# Side-chain swaps in a nanobody against a Gemmatimonadota chromo domain-containing protein

The nanobody covered a surface formed mostly by β-strands of its target, a chromo domain-containing protein from Gemmatimonadota. Aromatic and aliphatic side chains lay there among many acidic ones.

Target sequence: MKDATLGGYIREHERPPAFEGRDGDSYTVEIITELSDEGTWCAYLFFLRWEGDEPIGHVESEYLVEAATEAAVRAEVGKLTLHEVRRVLDGLVSG

Starting nanobody: QVQLQESGGGLVQPGGSLRLSCAASGDISSFIIMGWYRQSPGKQRELVATIIAGTIIFHVYSVKGRFTISRENAKNAWYLQMNSLKPEDTGVYYCHAVRHGRPESWGQGTQVTVSS

A model of the two together, with the target as the first chain:
């Protein structure tokens, strides 16, 4: 089965991947990076729920990685496979 | 908790324009959602426009082409430019924000009245 990574998918398609959740709704995922108060970078997954072309909700993971630079945290989260990203989404929607 | 304050509301004739501003008490560069909602008398608050994850911009169908949301991180503010206003646009407009792991924030609202 395809084990494409989140980072690889975004680079190849120049857009976030989309998933159908267990609830039947469409989700897209973004890697979000933040500079912490301590001067380090953190990253998490942000899932946007869609009905047609309208955003109707969102769920987010916990912070997944911390590192010295934005590029480092983005690259580390980008190593997640699409299967692993889907598993994170399924855990957040409890479906 | 960040504090949000709307400005720019008022009374305007149909076909006129208004520009709403939302000023935040903190740095908005990390806000995951910035938006505008409105509430007409007797109705629930409804989404008007939103910026999500810094790059996704959405306007509800009834305002698309007439309203434009934008942001200015250096001023900790975002805006709603409202053109070609209609009586149906009358209501209280609220700015809205979401930060990771924190309760969402709302402004206190600014009245927009479109009447001849």
């Amino acid at each position: 089965m395809k084990d494409a990574t989140l980072g690889g998918y975004i680079r190849e398609h120049e857009r976030p991947p989309a998933f159908e959740g267990r609830d039947g709704d469409s989700y897209t995922v973004e890697i979000i990076t933040e500079l912490s108060d301590e001067g380090t970078w953190c990253a998490y997954l942000f899932f946007l729920r869609w009905e047609g072309d309208e955003p109707i909700g969102h769920v987010e993971s916990e912070y997944l990685v911390e590192a010295a630079t934005e590029a480092a945290v983005r690259a580390e989260v980008g190593k997640l496979t699409l299967h692993e990203v889907r598993r994170v989404l399924d855990g957040l929607v409890s479906g | 908790q960040v504090q949000l304050q709307e400005s720019g509301g008022g009374l305007v004739q149909p076909g006129g324009s208004l520009r709403l501003s939302c000023a935040a008490s903190g740095d908005i560069s990390s806000f995951i959602i910035m938006g505008w909602y409105r509430q007409s008398p007797g109705k629930q608050r409804e989404l008007v426009a939103t910026i999500i994850a810094g790059t996704i911009i959405f306007h509800v169908y009834s305002v698309k082409g007439r309203f434009t949301i934008s942001r200015e991180n250096a001023k900790n503010a975002w805006y709603l430019q409202m053109n070609s206003l209609k009586p149906e646009d009358t209501g209280v407009y609220y700015c809205h924000a979401v930060r990771h792991g924190r309760p969402e924030s709302w402004g206190q609202g600014t009245q927009v009245t479109v009447s001849s």

Both chains are numbered sequentially, without an antibody numbering scheme, and all swaps refer to the binder. Every structure and outcome here was computed, not measured in a laboratory.

## 1. S30R, M34A, V98K

Together, S30R, M34A and V98K appeared to boost predicted binding and were kept. In CDR1, S30 had only grazed target E34, whereas arginine lay against E34 and S36, hydrogen-bonded to the L35 backbone and formed a salt bridge with D37. In CDR3, K98 leaned on target H58 and paired with E60. Position 34 made no steady contact either way. Charge complementarity probably helped, although no swap was isolated.

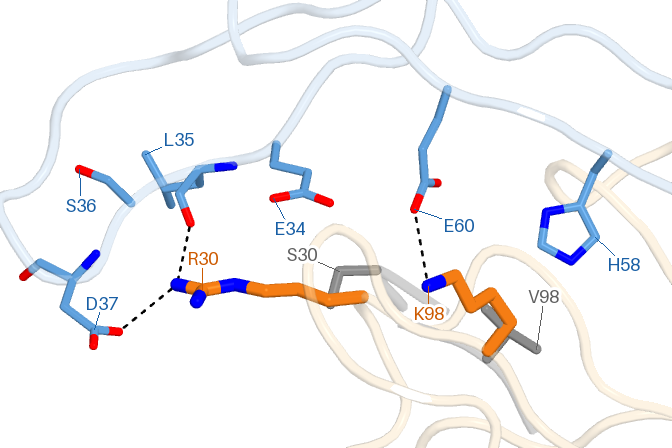
S30R and V98K beside target E34, L35, D37, H58 and E60, with old side chains gray, new ones orange and target residues blue. Only one of the repeated predictions is pictured each time, with dashes for its possible hydrogen bonds; the description keeps to bonds found in a majority of the models.

## 2. T50K, K98S, G101S

Against the best design so far, T50K, K98S and G101S gave greatly diminished predicted binding. No reliable pose emerged. Serine could not reproduce the K98 salt bridge to target E60, one plausible cause.

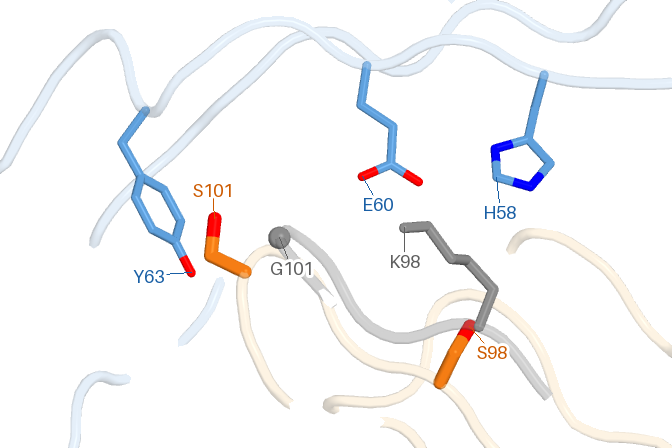
K98S and G101S near target H58, E60 and Y63.

## 3. I32T, T50E, F58H

The variant with I32T, T50E and F58H was predicted to be much weaker. Binder I32 had rested on target I32 and F46, which threonine only brushed. E50 found no steady partner, and histidine at 58 hydrogen-bonded to target E54 but lost D53. Reduced hydrophobic contact may have outweighed the new bond.

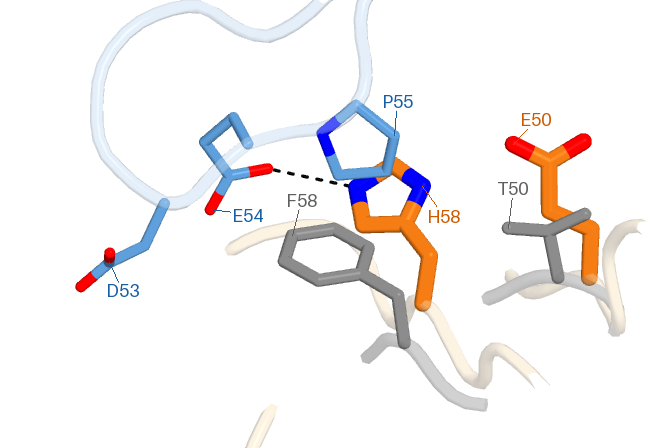
F58H and T50E near target D53, E54 and P55.

## 4. R30K, I32S, I52Q

With R30K, I32S and I52Q, modelled binding appeared diminished. Lysine kept only the salt bridge to target D37. S32 gained a hydrogen bond to target E60 but left target I32, while Q52 in CDR2 retained L48 and lost F46 and P55. Polar side chains seemed poorly suited to this hydrophobic patch.

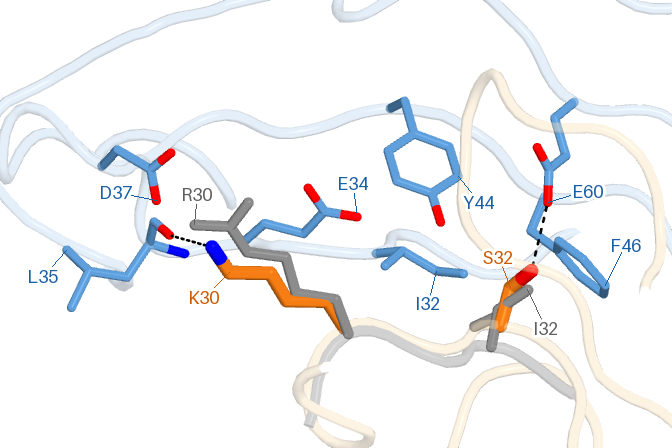
R30K and I32S with target I32, D37, F46 and E60.

## 5. I32V, K98R

The I32V and K98R variant was expected to bind much worse. Valine kept the same partners, and arginine still paired with target E60, now hydrogen-bonding to H58 instead of lying against it. Binder I33 lost target H58, and F58 lost D53. These modest changes did not readily explain so large a drop.

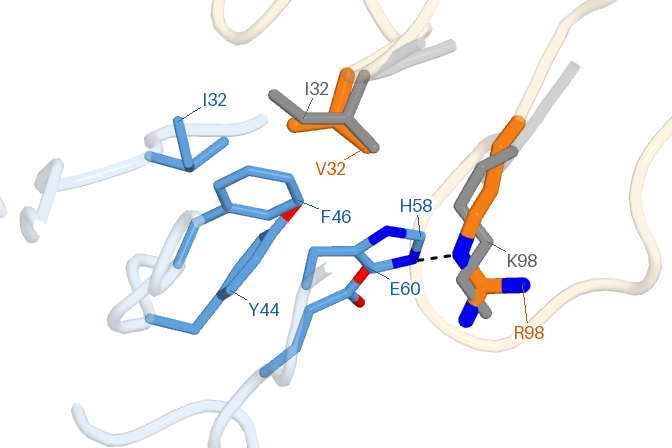
I32V and K98R with target I32, F46, H58 and E60.

## 6. I56M, H100A

I56M with H100A appeared to compromise predicted binding severely, leaving no credible pose. I56 had made only light contacts, but H100 in CDR3 had nestled against target Y44, E60, E62 and Y63. Removing its ring was the likelier cause.

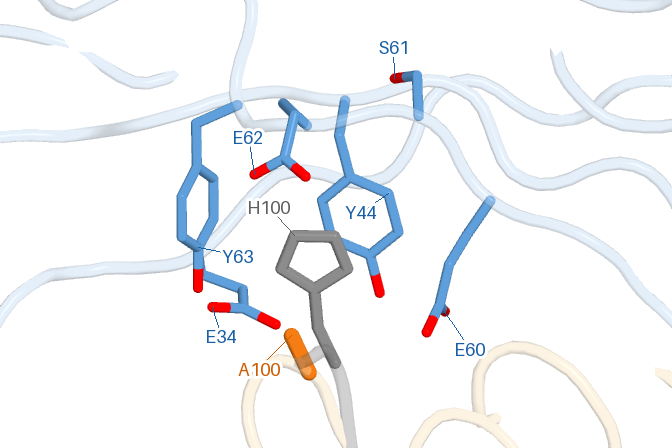
H100A, laid onto the earlier design's pose, near target Y44, E60, E62 and Y63.

## 7. I33V, I56F, G101E

Relative to the best design so far, I33V, I56F and G101E sharply reduced predicted binding. F56 reached target W50 and E101 reached Y63, but the shorter V33 lost F46 and scarcely met H58. Placing glutamate near target E60 may also have been unfavorable.

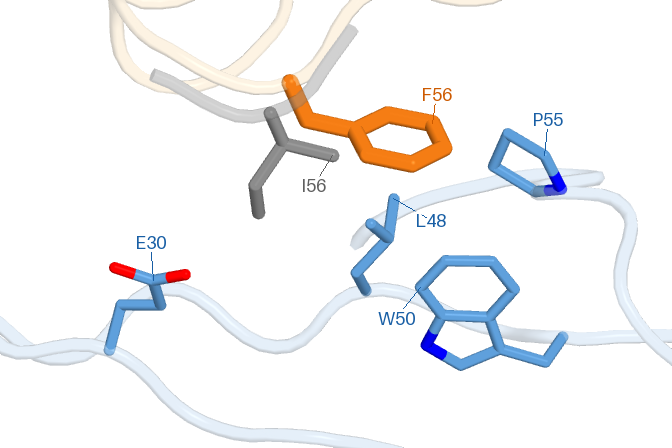
I56F near target E30, L48 and W50.

## 8. I32W, H100L, G101K

The combination of I32W, H100L and G101K was far weaker in the prediction. No dependable pose was found. Tryptophan may have crowded target I32 and F46, and leucine lacked the flat, polar ring of H100.

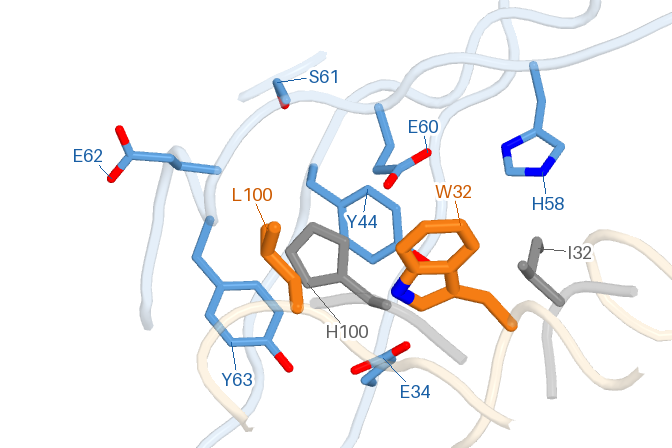
H100L and I32W near target Y44, H58, E60 and Y63.

## 9. I56N, F58Q

In the presence of I56N and F58Q, computed binding fell steeply. N56 hydrogen-bonded to target E30, while Q58 touched W50 and P55 but gave up D53 and E54. Binder I52 also lost P55, suggesting that the aromatic ring had helped seat CDR2.

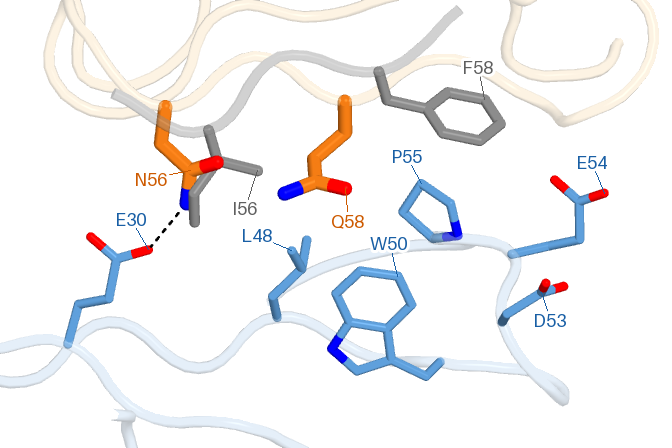
F58Q and I56N with target E30, W50, D53, E54 and P55.

## 10. F58Y, E104D

The F58Y and E104D variant was predicted to bind better and was carried forward. Tyrosine preserved the ring's contacts with target D53, E54 and P55 and added a hydrogen bond to E54. D104 kept the bond to target H58, and framework L47 gained P55. Adding a polar bond without sacrificing contact plausibly helped, though E104D may have contributed.

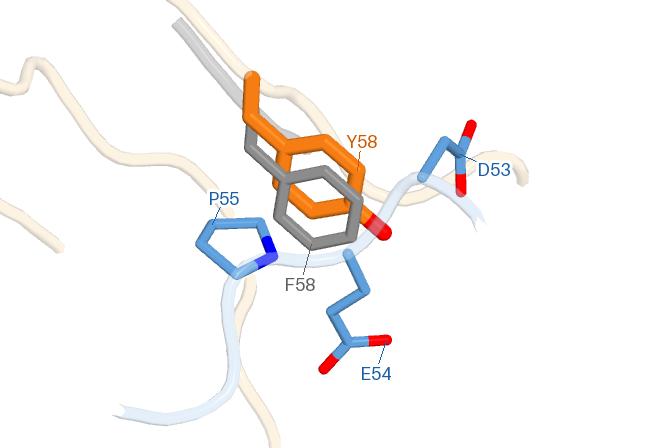
F58Y against target D53, E54 and P55.

## 11. G54R, T55R, I57P

G54R, T55R and I57P appeared to impair predicted binding. None of these CDR2 positions had made steady contact before. R54 now hydrogen-bonded to the target T33 backbone and R55 paired with E30, but binder I33, L47 and Y58 each lost a contact. Replacing glycine and introducing proline may have strained the loop.

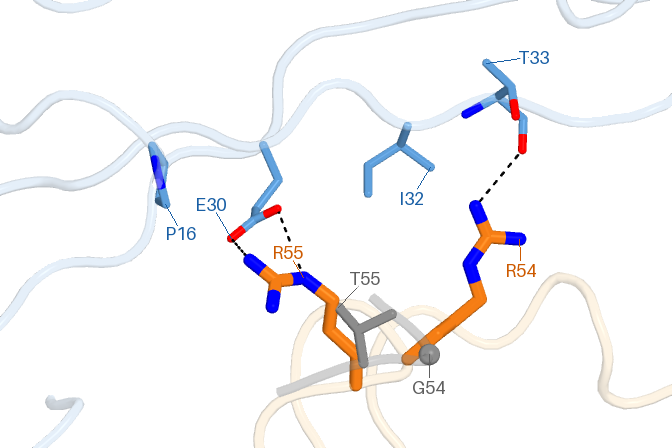
G54R and T55R near target E30 and T33.

## 12. I32V, R99E

Compared with the best design so far, I32V and R99E conferred improved predicted binding, and both were retained. Valine again rested on target I32 and F46. R99 had merely skimmed target E60, and glutamate made no steady contact, so the contacts left the gain unexplained. Valine's tolerance here pointed to K98R as the likelier liability in variant 5, although the backgrounds differed.

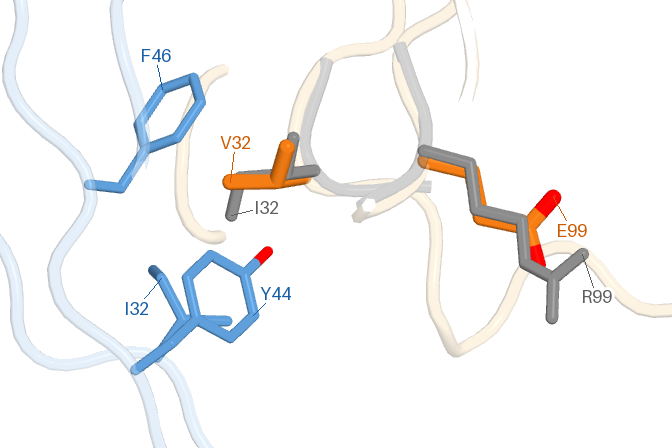
I32V and R99E, with target I32, Y44 and F46.

## 13. I52T, K98Y

The I52T and K98Y variant was modelled as weaker. Threonine traded contacts with target F46, L48 and P55 for a hydrogen bond to E30. Y98 touched target H58 and hydrogen-bonded to E60, but could not form a salt bridge. Either loss could account for the decline.

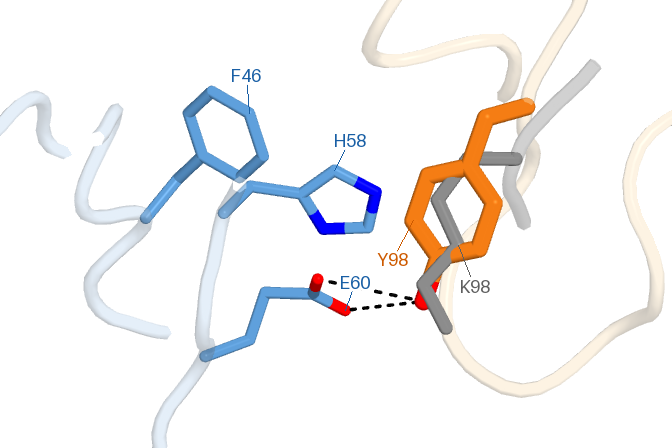
K98Y near target F46, H58 and E60.

## 14. I56H, D104S

With I56H and D104S, predicted binding appeared greatly diminished. H56 stayed against target E30 and added a hydrogen bond, but S104 lost the bond to target H58. Binder Y58 also lost D53 and its bond to E54, suggesting a wider disturbance.

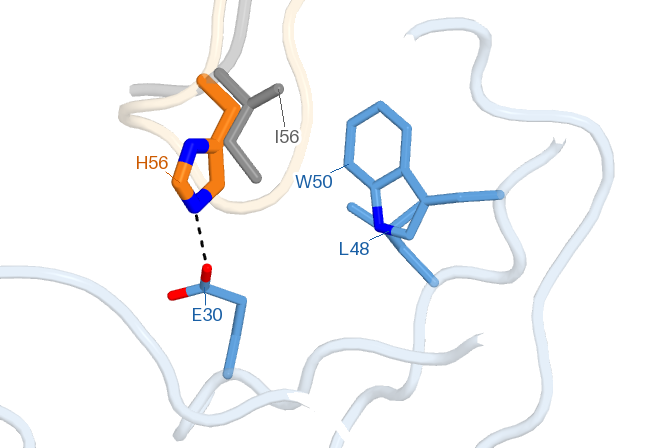
I56H near target E30, L48 and W50.

## 15. T50S, I56V, K98S

The variant carrying T50S, I56V and K98S was expected to bind worse. S50 lost a faint contact with target P55, and V56 moved from E30 to L48 and W50. S98 hardly reached target H58 or E60, again implicating the missing salt bridge.

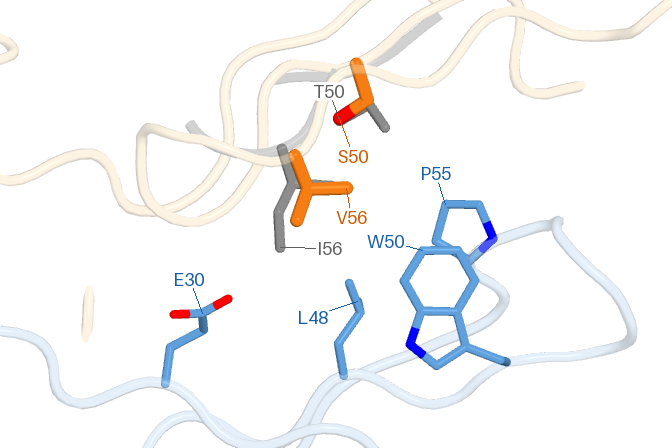
I56V and T50S near target E30, L48, W50 and P55.

## 16. V32F, A53R

V32F with A53R appeared to undermine predicted binding heavily. No convincing pose formed. Small side chains had fitted against target I32 and F46 (V32) and E30 (A53), so excess bulk was a plausible cause.

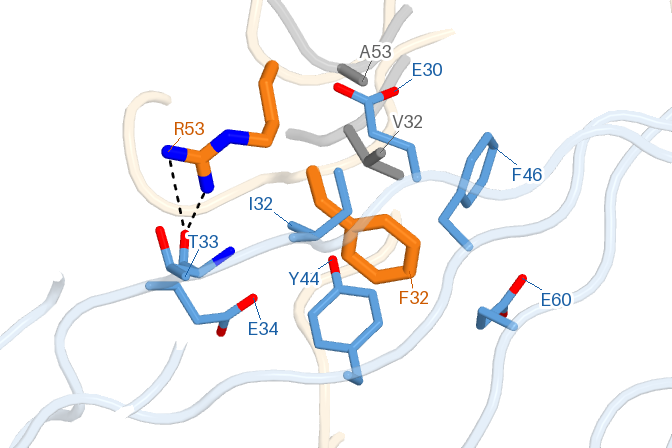
V32F and A53R near target E30, I32 and F46.

## 17. K98V, H100R

Judged against the best design so far, K98V and H100R lowered predicted binding. Valine still met target H58 but forfeited the E60 salt bridge. R100 kept most of histidine's contacts, including a hydrogen bond to the target S61 backbone, but lost E62. Its positive charge apparently did not compensate.

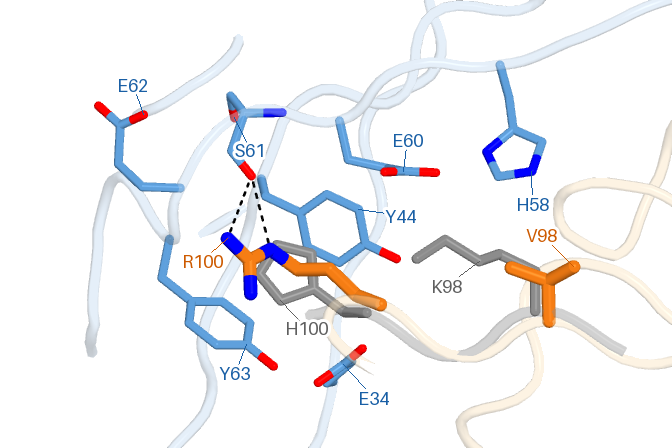
H100R and K98V with target H58, E60, S61, E62 and Y63.

## The resulting design

Variant 12 was the best overall, combining S30R, I32V, M34A, F58Y, V98K, R99E and E104D. It was predicted to bind far better than the starting nanobody, with a confidently modelled interface.

Final nanobody: QVQLQESGGGLVQPGGSLRLSCAASGDISRFVIAGWYRQSPGKQRELVATIIAGTIIYHVYSVKGRFTISRENAKNAWYLQMNSLKPEDTGVYYCHAKEHGRPDSWGQGTQVTVSS

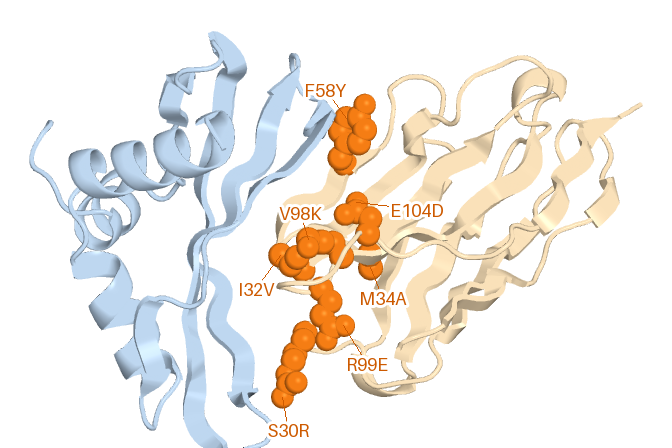
The final complex, with the target pale blue, the binder pale orange and side chains that differ from the start as orange spheres.

## What the target favored

The predictions favored aliphatic side chains over the target's central F46: valine or isoleucine at binder position 32, and isoleucine at 33 and 52. Around this core, they favored R30 reaching target D37, K98 pairing with target E60, and tyrosine at 58 covering target D53 to P55. Histidine was preferred at 100, against target Y44 and E60 to Y63, as was an acidic residue at 104, bonding to target H58.

They disfavored polar or aromatic residues at 32, polar residues at 52, and every tested replacement of I56, K98, H100 or G101. New hydrogen bonds and positive charges did not rescue variants that gave up established contacts. Because swaps always came in groups, these preferences remain inferences from the computed results.